# Shaping a minibinder against a collectin-46-like protein

The starting design is an 86-residue minibinder that lays a strand alongside a strand of its target, a collectin-46-like protein from Saccoglossus kowalevskii, and brings two helices against the neighbouring surface. All structures and binding effects described here come from computation, not from experiment.

Target sequence, possibly one domain of the protein: MTWEDAKAACESFSWKLAEIRSQAQQDAVKAILPAGNNHYWIGVKDVVGDNKNYEYATGGSVIYTDWSSNEPNNYKGTAEDCVELRGDHDYEWNDVPCSNKMAAVCEFK

Starting binder: FSKENFLDENGEPPFIVPPNGSGEEAQKEIIQNLKDAIKRAGMPFSDKDIDEAYLEKSGGRKLSPKEFGEVRREIAKEVYEILESQ

Computed backbone of the complex, before any changes:
Amino acid sequence: MTWEDAKAACESFSWKLAEIRSQAQQDAVKAILPAGNNHYWIGVKDVVGDNKNYEYATGGSVIYTDWSSNEPNNYKGTAEDCVELRGDHDYEWNDVPCSNKMAAVCEFK
Amino acid sequence: FSKENFLDENGEPPFIVPPNGSGEEAQKEIIQNLKDAIKRAGMPFSDKDIDEAYLEKSGGRKLSPKEFGEVRREIAKEVYEILESQ
């Protein structure tokens, strides 16, 4: 699933891509994730492509973050950077092309 | 305490959607991920306990994605309520 497909999949369950707003919420999400080098979409993206201003999929500026070391870095210069949890970095946040395909974390609306 | 981190009284904690969408196969994987998370947290629920809850709440029917989202929430809520009564 691309990021947009993941957003639609969560919405099909009447849920949404996870919008992580605190360390406590980050910890709760990590508890449901299996160990290993896995990658999961969350409901955060860089809507203007400036690698600085991230917003939740449902709107509003992101204040809480759990970026992996040296992130966000706008990998390969792609226009829209979407945010994943990366298992090889303890599910810290990473920005990747929104066209990448992975599983997703959904949360209740 | 990790069991309280991904369960709450409203059944709202997150779940994983696999890359294959929201159909029956994805729904089975979502339930398996819940079972695995319960085991990792050391909660006293077997796979059979979760399967029985799923059967009870689904009525043994194939669920639409919307119906599944509600059932997953109800199972998580029931697990939380039982833990709080211990």

The binder's strand pairs with the target through backbone hydrogen bonds, from Phe15 to target Cys106 and from Val17 to target Ala104. Its first helix places Ile30 against target Phe13 and Ala37 against target Ile32. Its third helix covers target Phe13 with Pro65 and Phe68, and reaches target Phe108 with Arg73. Each candidate carries one mutation and is compared with the baseline, the best design so far.

## The helices and the strand between them

The R73P mutation is predicted to diminish binding. In the binder's third helix, Arg73 rests against target Phe108. Proline keeps that contact and adds target Trp15, but binder Phe6 and Arg40 lose their contacts with target Ala31. Proline lacks the amide hydrogen that a helix uses for its own hydrogen bonds, so a disturbed helix is a plausible cause.

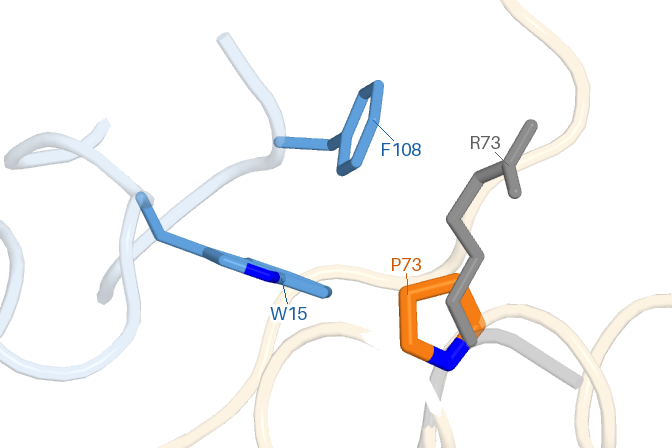
R73P beside target Trp15 and Phe108, with the old side chain in gray, the new one in orange and target residues in blue. Dashes in these pictures mark polar contacts in a single prediction; the text goes by what most predictions agree on, which may be fewer bonds.

F15K, on the binder's strand, is predicted to be tolerated. Lysine preserves the backbone bond to target Cys106 and the contact with Trp15, while exchanging target Phe13 for Phe108. Its long hydrocarbon stem may partly stand in for the ring. With no clear gain, the baseline stays as it is.

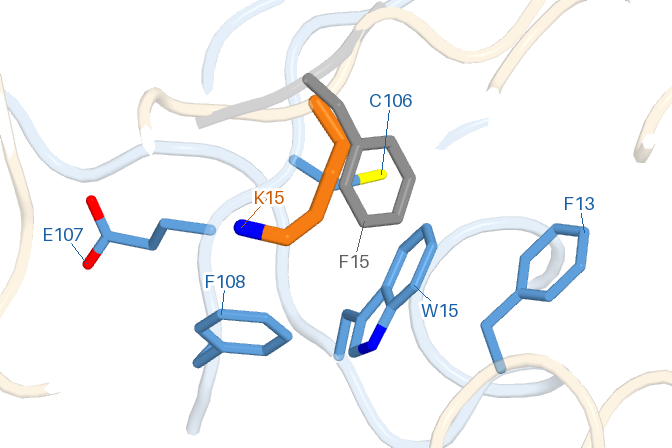
F15K with target Phe13, Trp15, Cys106, Glu107 and Phe108.

The F6V candidate is about as likely to bind as the baseline, by the model. Phe6, in a binder loop, lies against target Ala31 and Ile32, which the shorter valine only grazes. This suggests that the ring contributes little here.

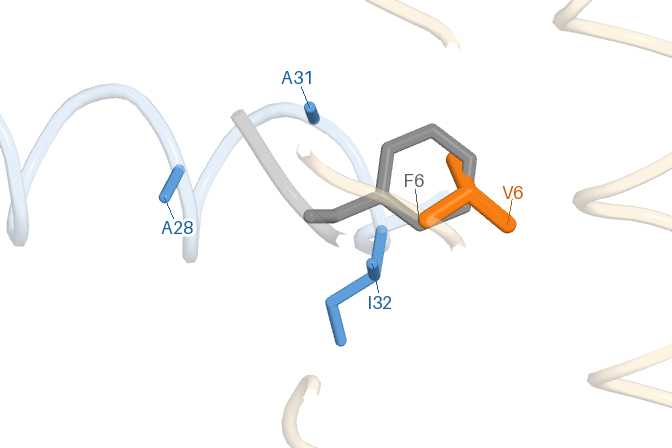
F6V near target Ala28, Ala31 and Ile32.

Predicted binding is essentially unchanged by A37M in the binder's first helix. Methionine meets target Ile32, as alanine does, but the binder shifts: its Phe15 gains target Ala18 and Ala28 and leaves Phe13. The extra bulk appears to rearrange the contacts without improving them overall.

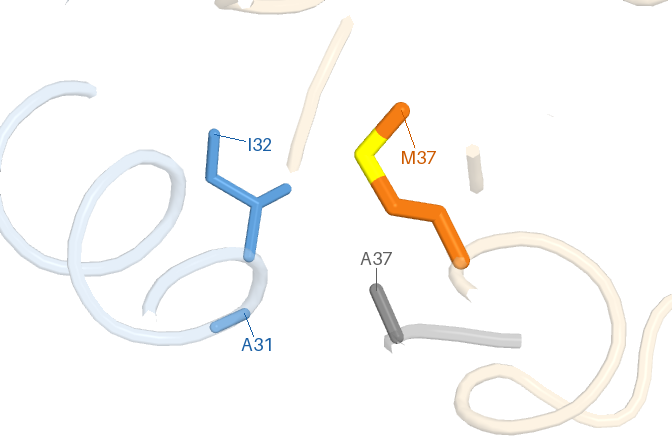
A37M beside target Ala31 and Ile32.

## The paired strands

P19V is predicted to boost binding and becomes the baseline. Binder Pro19 touches only target Ala103, whereas valine nestles against target Trp15 and Cys106 and forms a backbone hydrogen bond with Ala104. That partner previously belonged to binder Val17, which suggests that the strand has slid by two residues. In the new pose, binder Ile16 gains target Val29 and Val105, while binder Phe6 leaves Ala31 and Ile32.

A likely explanation is that valine supplies the backbone amide hydrogen that proline lacks, along with a branched, nonpolar side chain well suited to a strand.

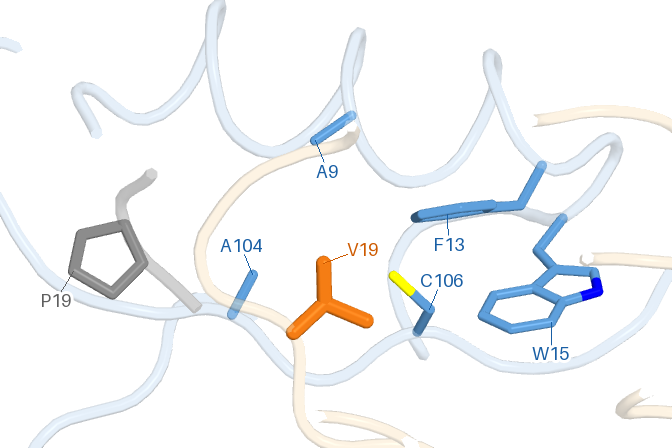
P19V with target Ala9, Phe13, Trp15, Ala104 and Cys106, the old binder superimposed on the new pose.

On this baseline, I16L makes little difference to predicted binding and is not kept. Ile16 on the binder's strand contacts target Val29, Val105 and Glu107. Leucine retains these and also reaches Ala28 and Ile32, but as an isomer of isoleucine it may simply redistribute the same nonpolar volume.

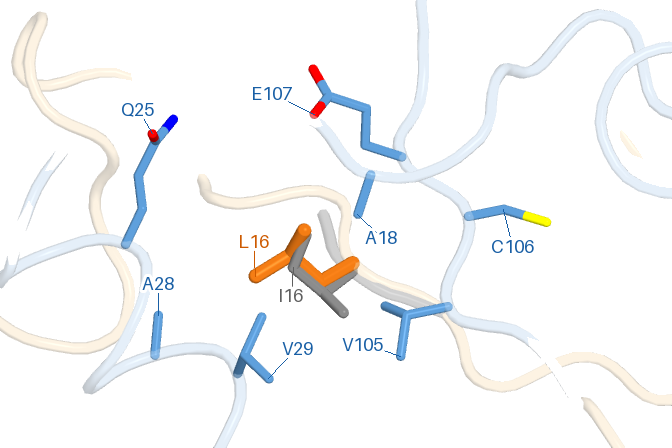
I16L among target Ala18, Gln25, Ala28, Val29, Val105, Cys106 and Glu107.

With V19E, the design is less likely to bind, by the model. Glutamate gives up valine's contacts with target Trp15 and Cys106 and its backbone bond to Ala104, settling by Met102 and Ala103. The pose shifts, and contacts of the starting design return, including binder Phe15 with target Phe13. Glutamate also has an amide hydrogen, so removing proline seems insufficient on its own: the side chain probably has to suit the nonpolar site as well. Val19 stays.

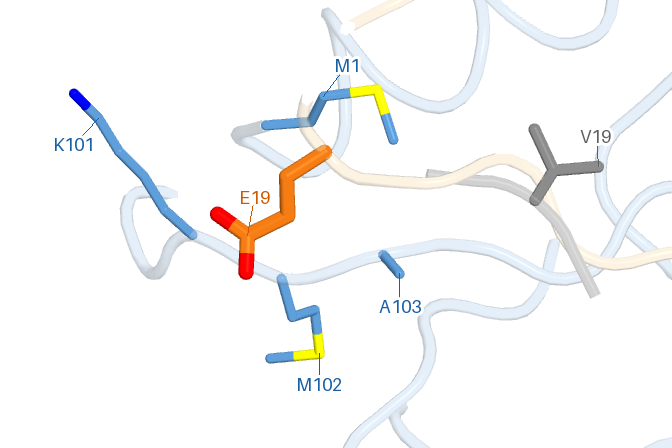
V19E with target Met1, Lys101, Met102 and Ala103, the old binder superimposed on the new pose.

The I16F mutation is predicted to be advantageous, and it joins Val19 in the baseline. Phenylalanine keeps isoleucine's contacts with target Val29, Val105 and Glu107 and extends to Ala18, Gln25, Ala28 and Ile32. Nearby, binder Asn5 and Phe6 gain backbone hydrogen bonds to target Ser22 and Gln25, respectively. The larger ring probably fills the mostly nonpolar space between the target's helix and strand more completely than either isoleucine or leucine.

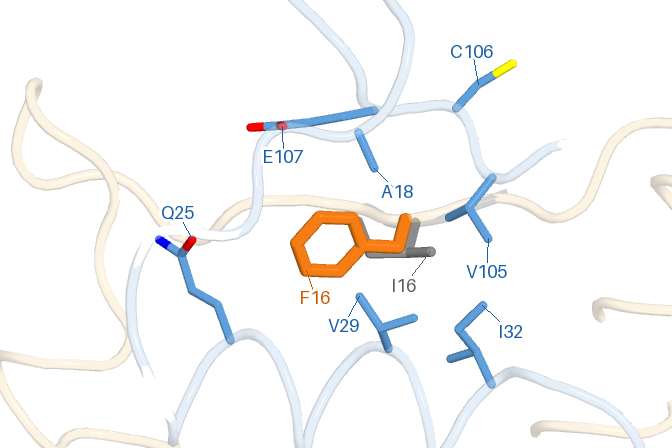
I16F among target Ala18, Gln25, Val29, Ile32, Val105, Cys106 and Glu107.

F15M leaves predicted binding about where it was. In the current pose, binder Phe15 leans on target Phe108 and shares a backbone hydrogen bond with it. Methionine does both, and its flexible, nonpolar chain appears to be an adequate substitute. The baseline keeps Phe15.

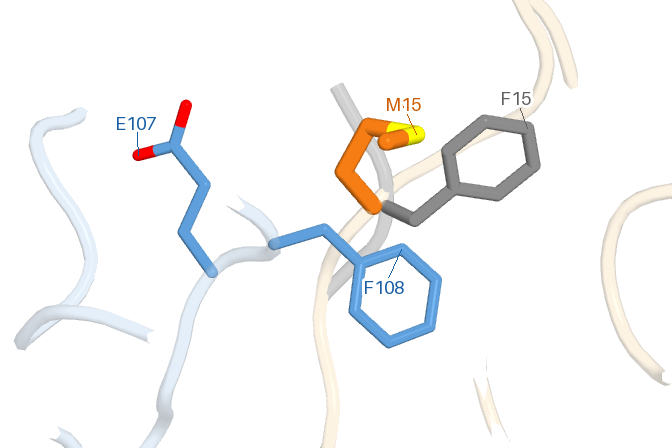
F15M beside target Glu107 and Phe108.

## The loop leading into the strand

The model treats P13F as neutral, and it is not carried forward. Neither proline nor phenylalanine makes a lasting contact with the target from this binder loop position, so the ring has no evident partner. The backbone bonds from binder Asn5 and Phe6 disappear without a clear penalty, suggesting that they matter little.

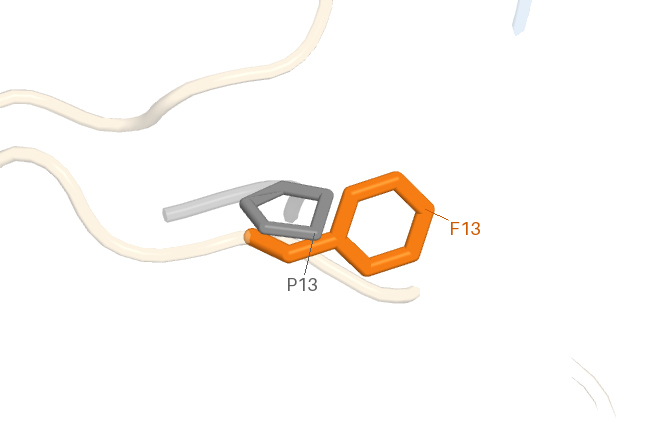
P13F, with no target residue close enough to be drawn.

One position along, P14I is predicted to boost binding and enters the baseline. Binder Pro14 lies against target Gln25 and Glu107, while isoleucine meets Lys109 instead. Binder Asp8 gains a salt bridge to that lysine, and binder Arg73 gains a hydrogen bond to the backbone of target Ser14, although the bonds from binder Asn5 and Phe6 are lost. Releasing proline's constraint may let the loop engage both the hydrocarbon stem and the charged tip of the lysine.

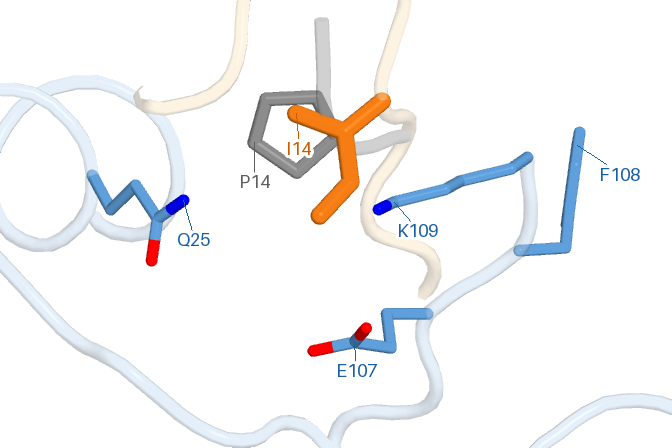
P14I with target Gln25, Glu107, Phe108 and Lys109.

## Around target Phe13, Phe108 and Lys109

F68A is predicted to be severely damaging. Phe68 projects from the binder's third helix onto target Phe13 and Trp15, whereas alanine maintains no contact with the target. The loss spreads: binder Val19 parts from target Trp15, binder Asn20 from target Ala103, and binder Ser22 from target Phe13. The ring probably both covers the target's aromatic patch and supports the binder residues around it, and it remains in the baseline.

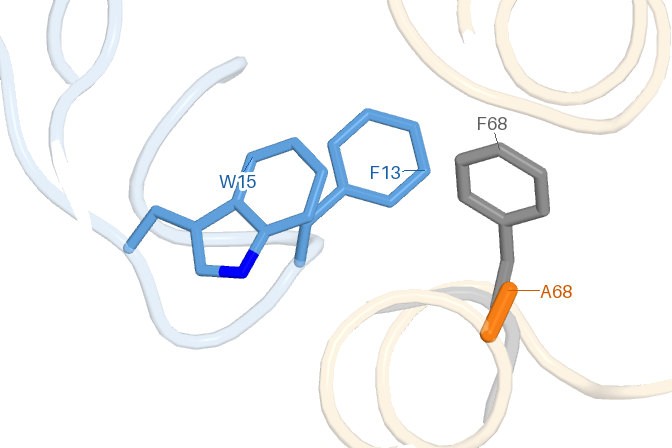
F68A facing target Phe13 and Trp15.

Farther along the same helix, K77W is predicted to be tolerated, with no clear benefit. Binder Lys77 only brushes target Lys109, and tryptophan makes fuller contact. An aromatic ring can pair well with lysine, but this contact may be too exposed to add much.

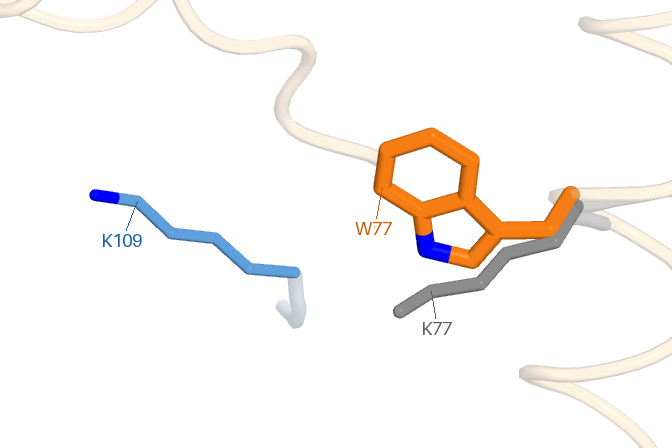
K77W beside target Lys109.

The Q27G candidate is neither more nor less likely to bind, by the model. Gln27, in the binder's first helix, touches target Phe13, and glycine loses that contact. Binder Ser22 also leaves Phe13, while binder Asp8 and Arg73 draw against target Lys109. Either these changes offset each other, or Gln27 matters much less to this patch than Phe68 does.

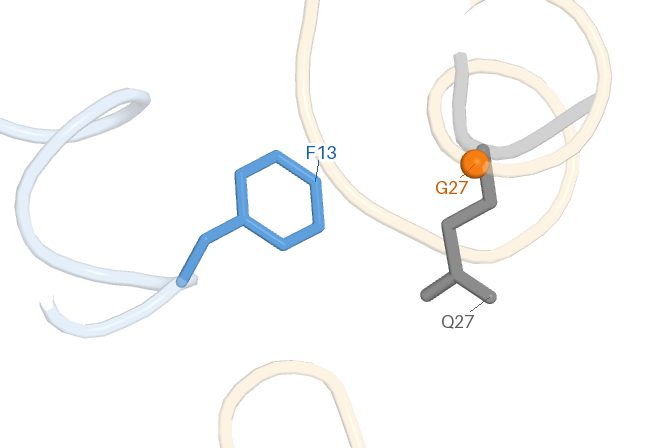
Q27G beside target Phe13.

K77Y has no appreciable effect on predicted binding. Tyrosine sits against target Lys109, which the binder's lysine scarcely reaches. As with tryptophan, closer contact here brings no clear advantage, and the baseline retains both Lys77 and Gln27.

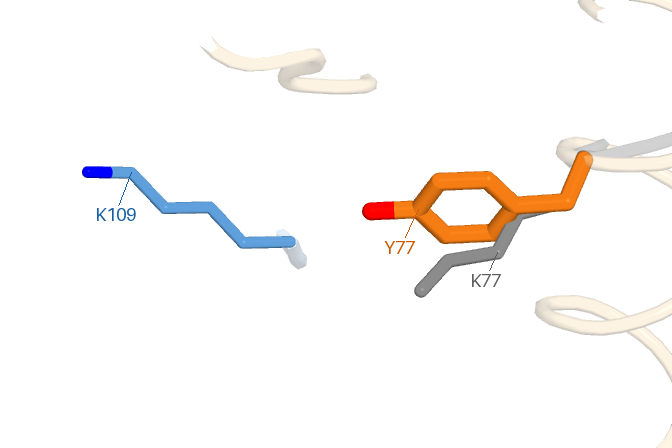
K77Y beside target Lys109.

Back on the binder's strand, F15L is predicted to diminish binding. Leucine keeps both the backbone bond and the side-chain contact with target Phe108, and binder Ile14 even gains target Glu107, so the contacts do not explain the result. Since methionine was tolerated, though on an earlier baseline, the missing ring alone is not a safe explanation either.

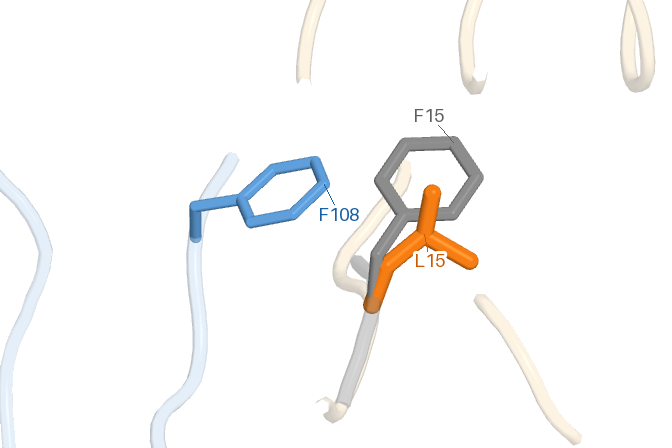
F15L beside target Phe108.

## The interface as a whole

The best design combines P19V, I16F and P14I. By the model, it is far more likely to bind than the starting design, and its interface is predicted with confidence.

Final binder: FSKENFLDENGEPIFFVPVNGSGEEAQKEIIQNLKDAIKRAGMPFSDKDIDEAYLEKSGGRKLSPKEFGEVRREIAKEVYEILESQ

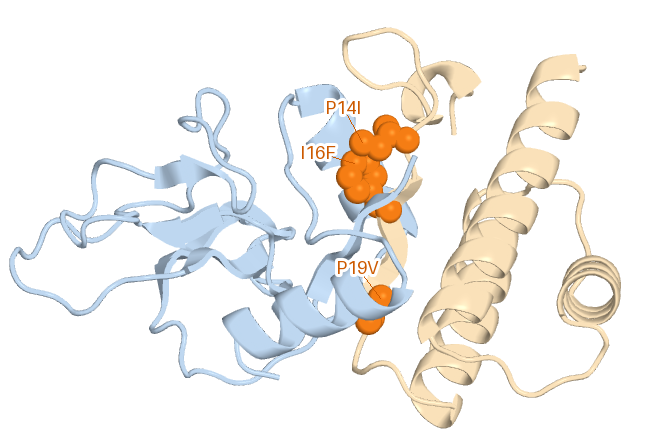
The whole final complex, with the target in pale blue, the binder in pale orange and the side chains that differ from the start as orange spheres.

The predictions favor a binder strand whose positions 15, 17 and 19 pair with the backbone of target Phe108, Cys106 and Ala104. Position 19 does best with a compact, nonpolar residue able to donate a backbone hydrogen bond, with valine preferred to proline or glutamate. Position 16 favors a large aromatic side chain between target Val29, Ile32 and Val105. In the preceding loop, isoleucine at position 14 is preferred to proline and joins Asp8 at target Lys109. From the third helix, the ring of Phe68 over target Phe13 and Trp15 appears especially important.

The predictions argue against shrinking binder position 68 to alanine, placing glutamate at 19 or putting proline into the helix at 73. At binder position 15 they accept phenylalanine or methionine but disfavor leucine. The mutations tried at binder positions 6, 13, 27, 37 and 77 change little, so predicted binding is best served by preserving the strand pairing and the close nonpolar fit on either side of it.